Biochemist: The target is the broad specificity phosphatase PhoE from Williamsia sterculiae: MALTLVVVGPTVGDMRVISAARTGPNPALRFGAVHDGIDQRGRADCSRLRASWTPDGHAGRVLCGPETSVVQTAAELGFAAETVPGLRTLDLGDWSDRRPDELEPAVLGSWFADPDATPHRGESVRDFVERLQGLSLPAEVATIVVAKPVAQALRLLADGGDPTGFFAVEVQPLQVLTLDVTS

The starting nanobody, numbered sequentially along its chain, is: QVQLQESGGGSVQAGGSLTLSCAASGYTTNSLFRGWFRQAPGKENEGVAAIFGGEDITTYADSVKGRFTISRDNAKDTVYLRMNSLKPEDTAIYYCASLGLSPTGRKSRYYWGQGTQVTVSS

In silico complex, binder last:
């Protein structure tokens, strides 16, 4: 199944998706970590990744999500990226400033098991995946820089998965994915 | 294709200890949610403990905090629930649940074990 972001040009090709750099040693300890700035190791990782590219690599238009770690990642990689609200991460509502260990096991389990659950009064996993699936990006965009959950959803969609598979998709900080938008 | 096998249930006196195990076959990732749930006669299913993420973040129901410990051994694809200071109200069928990958790696599904009985006598 192809990544179904709406392609506005007559020709489609591979799109490079780069997840945000590290924001701390244990970003999973707090739900809102993606909104933090990237840490010193995250910046060093960006420099190392950037140094591995050819001098003219990454020609083309670059878009990014609006989160602090995402915008900083794009800048550290040397992109003049445009922010796109539709590339924003999963809206976790009331959980945005909480730690997962503050929640009951059953509440977390239901959230992981049911892509329609909104225990946080935010965006369900299903709505999140469908928002990204329906996003219209210009055909000349070659690279996007996004939060980890966005990269997970895009990889899921490119692999033909459905929202029930979202949490099983693994994406590391500053991972570079090449996704086929036509297949 | 993921199968879960619980073991370690049984009968103990109040104040005793048991350790439950949940071995998975076909499971391929260490980051997925794994949890223990229980159902006592006439009661609804309740969450007991969960472990998730690459850093093994844990969470517990208030009724078991300080007495139960969830852990996992990724080399064996096994999750454990160590239960200390057991009380009669801990009597229930305990089920493990795990998020697992399909054989093709394209989809995830929640899988449940068949359950193991824990009985705590006063």
């Amino acid at each position: 199944m192809a990544l179904t972001l709406v392609v506005v040009g007559p020709t489609v090709g591979d799109m490079r998706v780069i997840s945000a750099a590290r924001t701390g040693p244990n970003p999973a300890l707090r739900f809102g970590a993606v909104h933090d700035g990237i840490d010193q190791r995250g910046r060093a990782d960006c420099s190392r990744l950037r140094a591995s590219w050819t001098p003219d690599g990454h020609a083309g238009r670059v878009l990014c999500g609006p989160e602090t770690s995402v915008v900083q990642t794009a800048a550290e990689l040397g992109f003049a990226a445009e922010t796109v609200p539709g590339l924003r991460t999963l809206d976790l509502g009331d959980w945005s400033d909480r730690r997962p260990d503050e929640l009951e096991p059953a509440v977390l389990g239901s959230w992981f098991a049911d892509p329609d659950a909104t225990p946080h009064r935010g965006e369900s996993v299903r709505d999140f995946v469908e928002r990204l699936q329906g996003l219209s990006l210009p055909a000349e965009v070659a690279t996007i820089v996004v939060a980890k959950p966005v990269a997970q959803a895009l990889r899921l969609l490119a692999d033909g998965g459905d929202p029930t598979g979202f949490f099983a998709v693994e994406v590391q900080p500053l991972q570079v994915l090449t996704l086929d938008v036509t297949s | 294709q993921v199968q879960l096998q619980e073991s370690g249930g049984g009968s103990v006196q109040a104040g005793g200890s048991l350790t439950l195990s949940c071995a998975a076959s076909g499971y391929t990732t260490n980051s997925l949610f794994r949890g223990w749930f229980r159902q006592a006669p006439g009661k609804e299913n309740e969450g007991v403990a969960a472990i998730f993420g690459g850093e093994d973040i844990t969470t517990y129901a208030d009724s078991v905090k300080g007495r139960f410990t969830i852990s996992r051994d990724n080399a064996k694809d096994t999750v454990y629930l160590r239960m200390n200071s057991l009380k009669p109200e801990d009597t229930a069928i305990y089920y493990c649940a795990s998020l697992g990958l399909s054989p093709t790696g394209r989809k995830s599904r929640y899988y449940w074990g068949q359950g193991t009985q824990v009985t705590v006598s006063s």

Structural biologist: All structures and binding effects here are computed rather than measured, so they may be mistaken.

Biochemist: What happens with N30V in the binder's CDR1, plus F52L and G54R in CDR2?

Structural biologist: That mutant is predicted to bind better and becomes the parent. G54 had no stable contact, whereas R54 forms a salt bridge with target E170 and a hydrogen bond to the A168 backbone. L52 keeps target L108 but gives up the phenylalanine's contacts with P100 and F112, and V30 just grazes A168. The charge pair is a plausible source of the gain, though no substitution is tested alone.

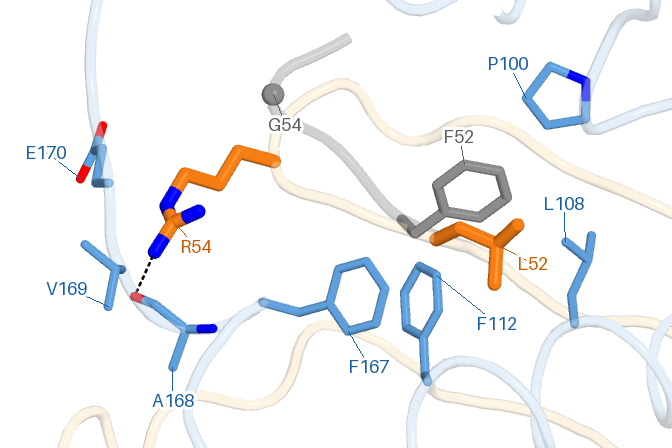
F52L and G54R near target L108, F112, A168 and E170, with old side chains gray, new ones orange and target residues blue. Dashes in these pictures mark polar contacts in a single prediction; the description keeps to bonds found in a majority of the models.

Biochemist: And S108K, in CDR3?

Structural biologist: The modelled interface deteriorates. The serine only brushes target T164 and G165, while lysine reaches A113, packing against it and hydrogen-bonding to its backbone. Meanwhile, binder Y110 loses its hold on target G109, and binder E55 leaves A28. The new bond may come at the expense of other contacts.

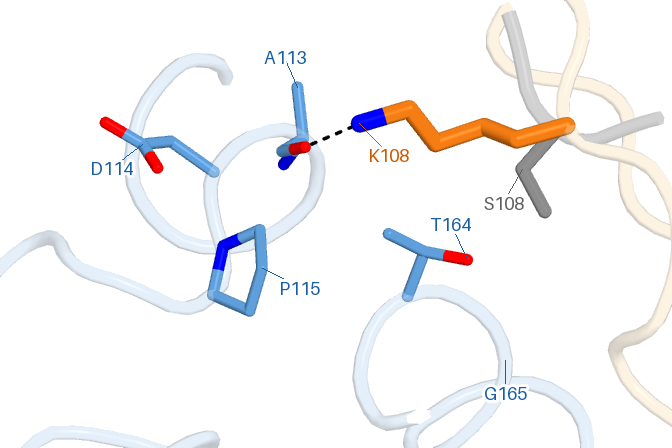
S108K with target A113, T164 and G165.

Biochemist: What about L101Y, in the same loop?

Structural biologist: It is predicted to be neutral, so leucine stays. L101 lies against target F167 and A168, and tyrosine keeps A168 while trading F167 for G165. That looks like an even exchange of packing.

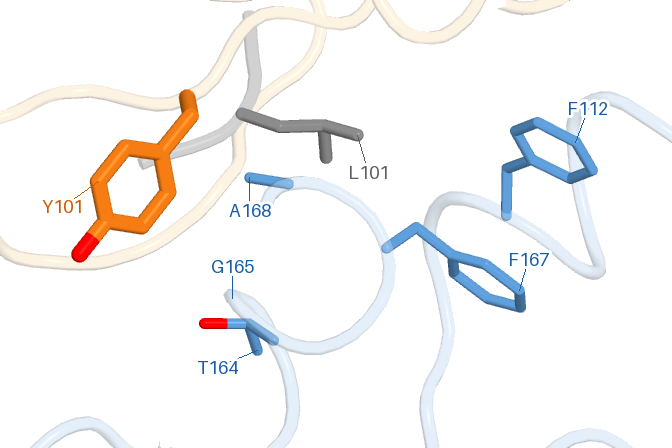
L101Y with target G165, F167 and A168.

Biochemist: How does Y110W, also in CDR3, fare?

Structural biologist: This mutant is more likely to bind, by the model, and is the new parent. Both rings rest on target G109 and A113, although tryptophan lacks the tyrosine's hydrogen bond to the G109 backbone. Such small residues leave a helix surface exposed, and the broader indole probably covers it better.

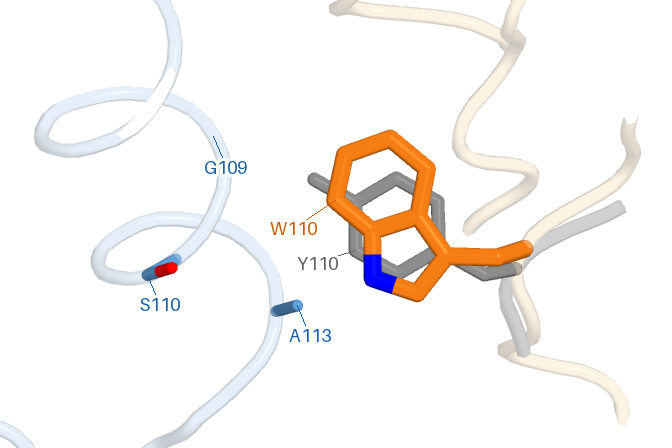
Y110W with target G109, S110 and A113.

Biochemist: Suppose L101Y is combined with S31I and R34Q in CDR1.

Structural biologist: Predicted binding is about the same, and the parent is kept. Positions 31 and 34 have no lasting target contact before or after. Y101 exchanges target F167 for T164, G165 and A168, while binder L32 takes over from P103 on A168. Contacts seem merely to be redistributed.

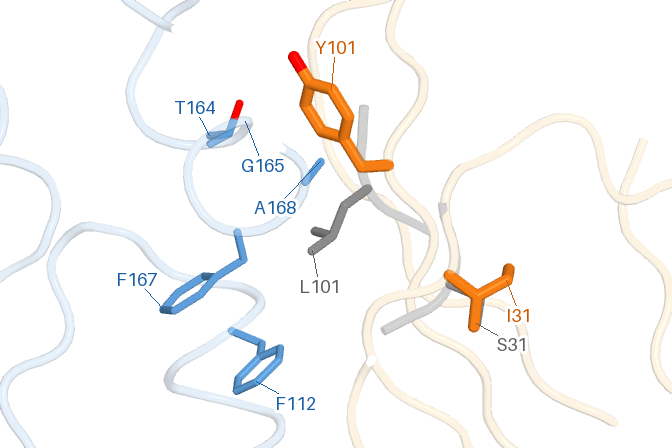
L101Y and S31I, with target T164, G165, F167 and A168.

Biochemist: What of E55D in CDR2, with P103R and S108K in CDR3?

Structural biologist: The combination is predicted to be deleterious. D55 still touches target A28 and R103 still touches A168, like the residues they replace. K108 again bonds to the A113 backbone, and binder L101 comes off F167. The lysine is a suspect, given its earlier result, but removing proline could also loosen the loop.

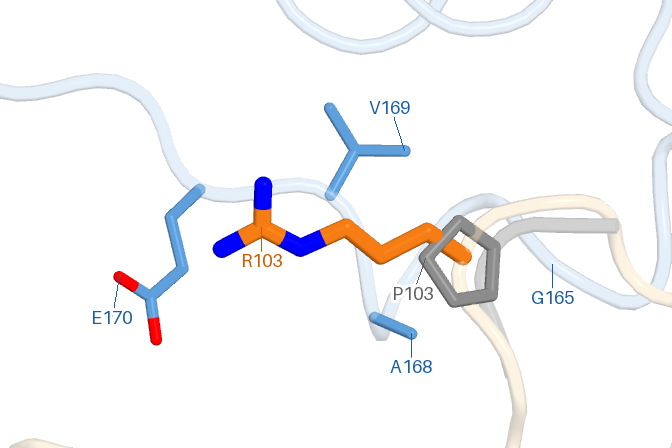
P103R with target G165, A168, V169 and E170.

Biochemist: And S108K alone, now that W110 is present?

Structural biologist: It is again predicted to bind worse, so the lysine is enough to do harm. Where serine skims target T164, lysine packs against T164 and A113 and bonds to the latter's backbone, while binder L101 loses F167. Restraining a long, charged side chain may cost more than that bond returns.

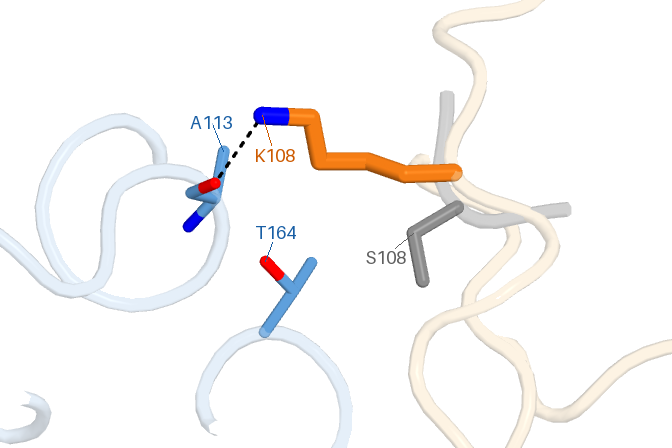
S108K with target A113 and T164.

Biochemist: What does L99T do in CDR3?

Structural biologist: It is inferior by the score. Threonine touches target F112 and A113, as leucine does, but binder L101, P103 and T59 lose packing on F167, A168 and L108, respectively. A shorter, more polar residue probably fills this hydrophobic site less well and lets the binder shift.

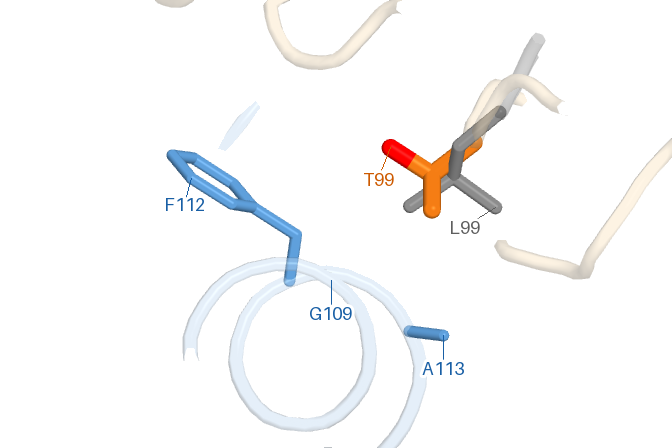
L99T with target G109, F112 and A113.

Biochemist: How about G105T, further along that loop?

Structural biologist: The model makes that mutant less likely to bind. Glycine sits lightly against target D162, T164 and G165, whereas threonine has no consistent contact. Binder L101 slides from F167 to A168, which P103 leaves. Threonine's branching next to the backbone may disturb the loop's shape.

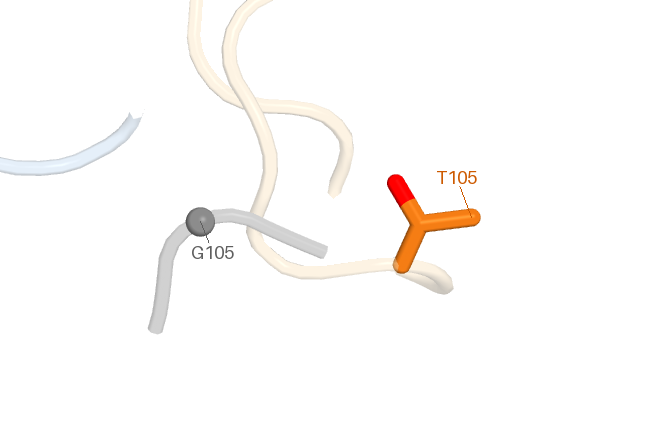
G105T, with the old binder superimposed on the new pose and no target residue near enough to draw.

Biochemist: And T59R, in CDR2?

Structural biologist: Predicted binding is far worse. T59 hydrogen-bonds to the backbone of target L103 and nestles against P105 and L108. With arginine, the model cannot place the binder reliably, so there are no new contacts to interpret. I infer that this snug site needs a short side chain.

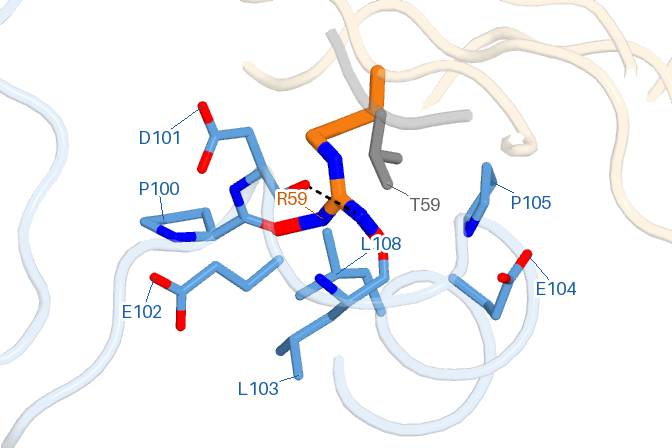
T59R with target L103, P105 and L108.

Biochemist: What comes of T28I in CDR1, together with L101Y and G105R?

Structural biologist: The mutant is about level by the score and is not retained. Position 28 stays off the target, Y101 swaps F167 for G165 and A168, and R105 loses the glycine's faint contacts. Binder R106 gains a hydrogen bond to the target's D159 backbone, with no evident net benefit.

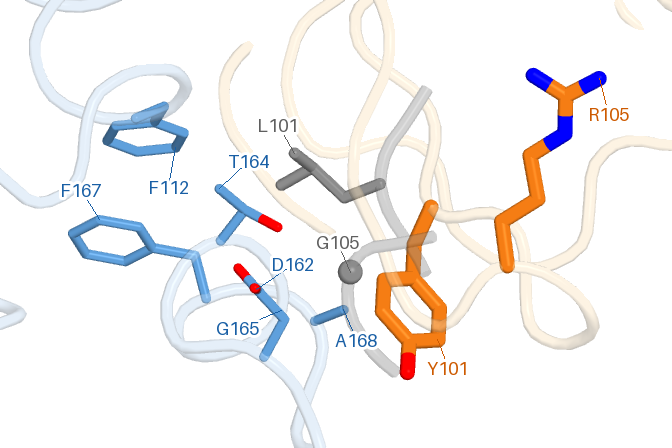
L101Y and G105R with target D162, T164, G165, F167 and A168.

Biochemist: What about G105R by itself?

Structural biologist: It is predicted to be neutral, so glycine remains. Like glycine, arginine only grazes target D162, T164 and G165, and it forms no salt bridge. Size alone therefore cannot explain the threonine result. A flexible side chain without that early branch may be easier to accommodate.

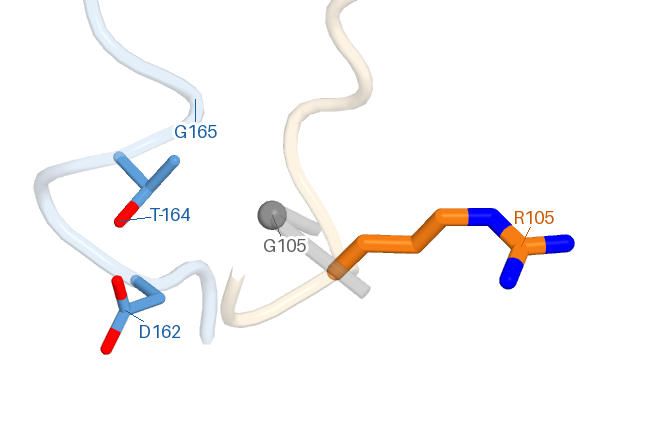
G105R with target D162, T164 and G165.

Biochemist: How does L99M compare with the parent?

Structural biologist: The modelled interface deteriorates sharply. Methionine keeps target F112 but loses A113, and binder L101 and P103 slip off F167 and A168, much as with L99T. Since methionine is also hydrophobic, the site seems to need leucine's particular shape.

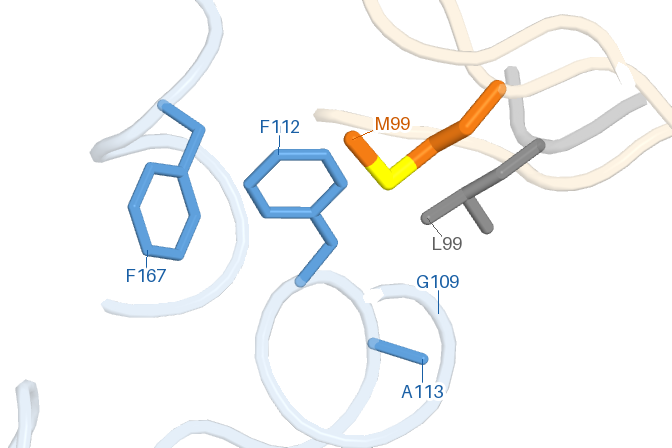
L99M with target F112, A113 and F167.

Biochemist: And E55D and S108K with T104S in CDR3?

Structural biologist: That mutant is much less likely to bind, by the model. D55 keeps target A28, and K108 again reaches A113. The backbone hydrogen bond between binder T104 and target D162 disappears with serine, perhaps because threonine helps position the loop. That could add to the lysine's penalty, but T104S is not tested separately.

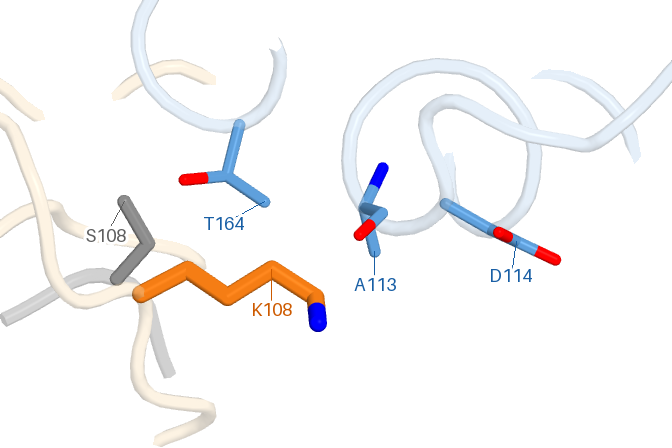
S108K with target A113, D114 and T164.

Biochemist: What happens with L32I in CDR1, plus E55I and T59H in CDR2?

Structural biologist: Together they are predicted to be strongly deleterious, and no trustworthy pose emerges. In the parent, L32 packs against target F167, E55 against A28, and T59 against P105 and L108 while bonding to L103. Histidine may crowd that site, as arginine seems to, though either isoleucine could contribute.

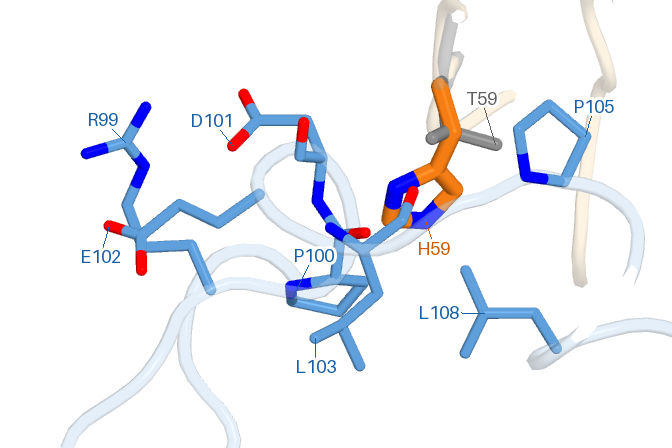
T59H superimposed on the parent's pose, with target L103, P105 and L108.

Biochemist: What does G53S do in CDR2?

Structural biologist: Predicted binding is essentially unchanged, and the parent stands. Neither residue holds a contact with the target. Nearby, binder R54 gains a hydrogen bond to the F167 backbone and I57 gains packing on P100 and D101, but these bring no clear advantage.

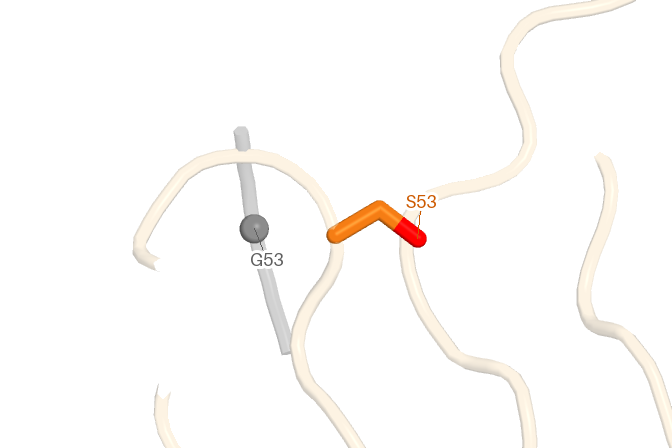
G53S, with no target residue close enough to show.

Biochemist: Which design is best overall?

Structural biologist: The one carrying N30V, F52L, G54R and Y110W, which has a confidently modelled interface and is predicted to bind far better than the start: QVQLQESGGGSVQAGGSLTLSCAASGYTTVSLFRGWFRQAPGKENEGVAAILGREDITTYADSVKGRFTISRDNAKDTVYLRMNSLKPEDTAIYYCASLGLSPTGRKSRWYWGQGTQVTVSS

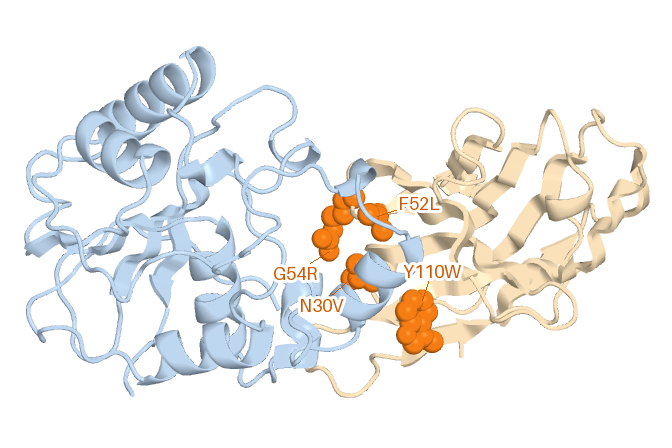
The final complex, with the target pale blue, the binder pale orange and side chains that differ from the start as orange spheres.

Biochemist: So what does this target want from a binder?

Structural biologist: The predictions favor close hydrophobic packing along the target's stretch from P105 to A113. Binder F33, F37 and L52 contribute, with leucine at 99 against F112 and A113, and tryptophan at 110 over G109 and A113. Binder L32, L101 and P103 cover neighboring F167 and A168, and tyrosine does about as well at 101.

Around that core, they favor a short hydrogen-bonding residue, threonine, at 59 for the target's L103 backbone. They also support keeping T104 for its backbone bond to D162 and R54 to pair with E170, although the evidence for both comes from combined substitutions.

They disfavor bulky residues at 59, threonine or methionine at 99, threonine at 105 and lysine at 108. Extra contacts alone are a poor guide here: K108 adds a hydrogen bond, yet every mutant carrying it is predicted to bind worse.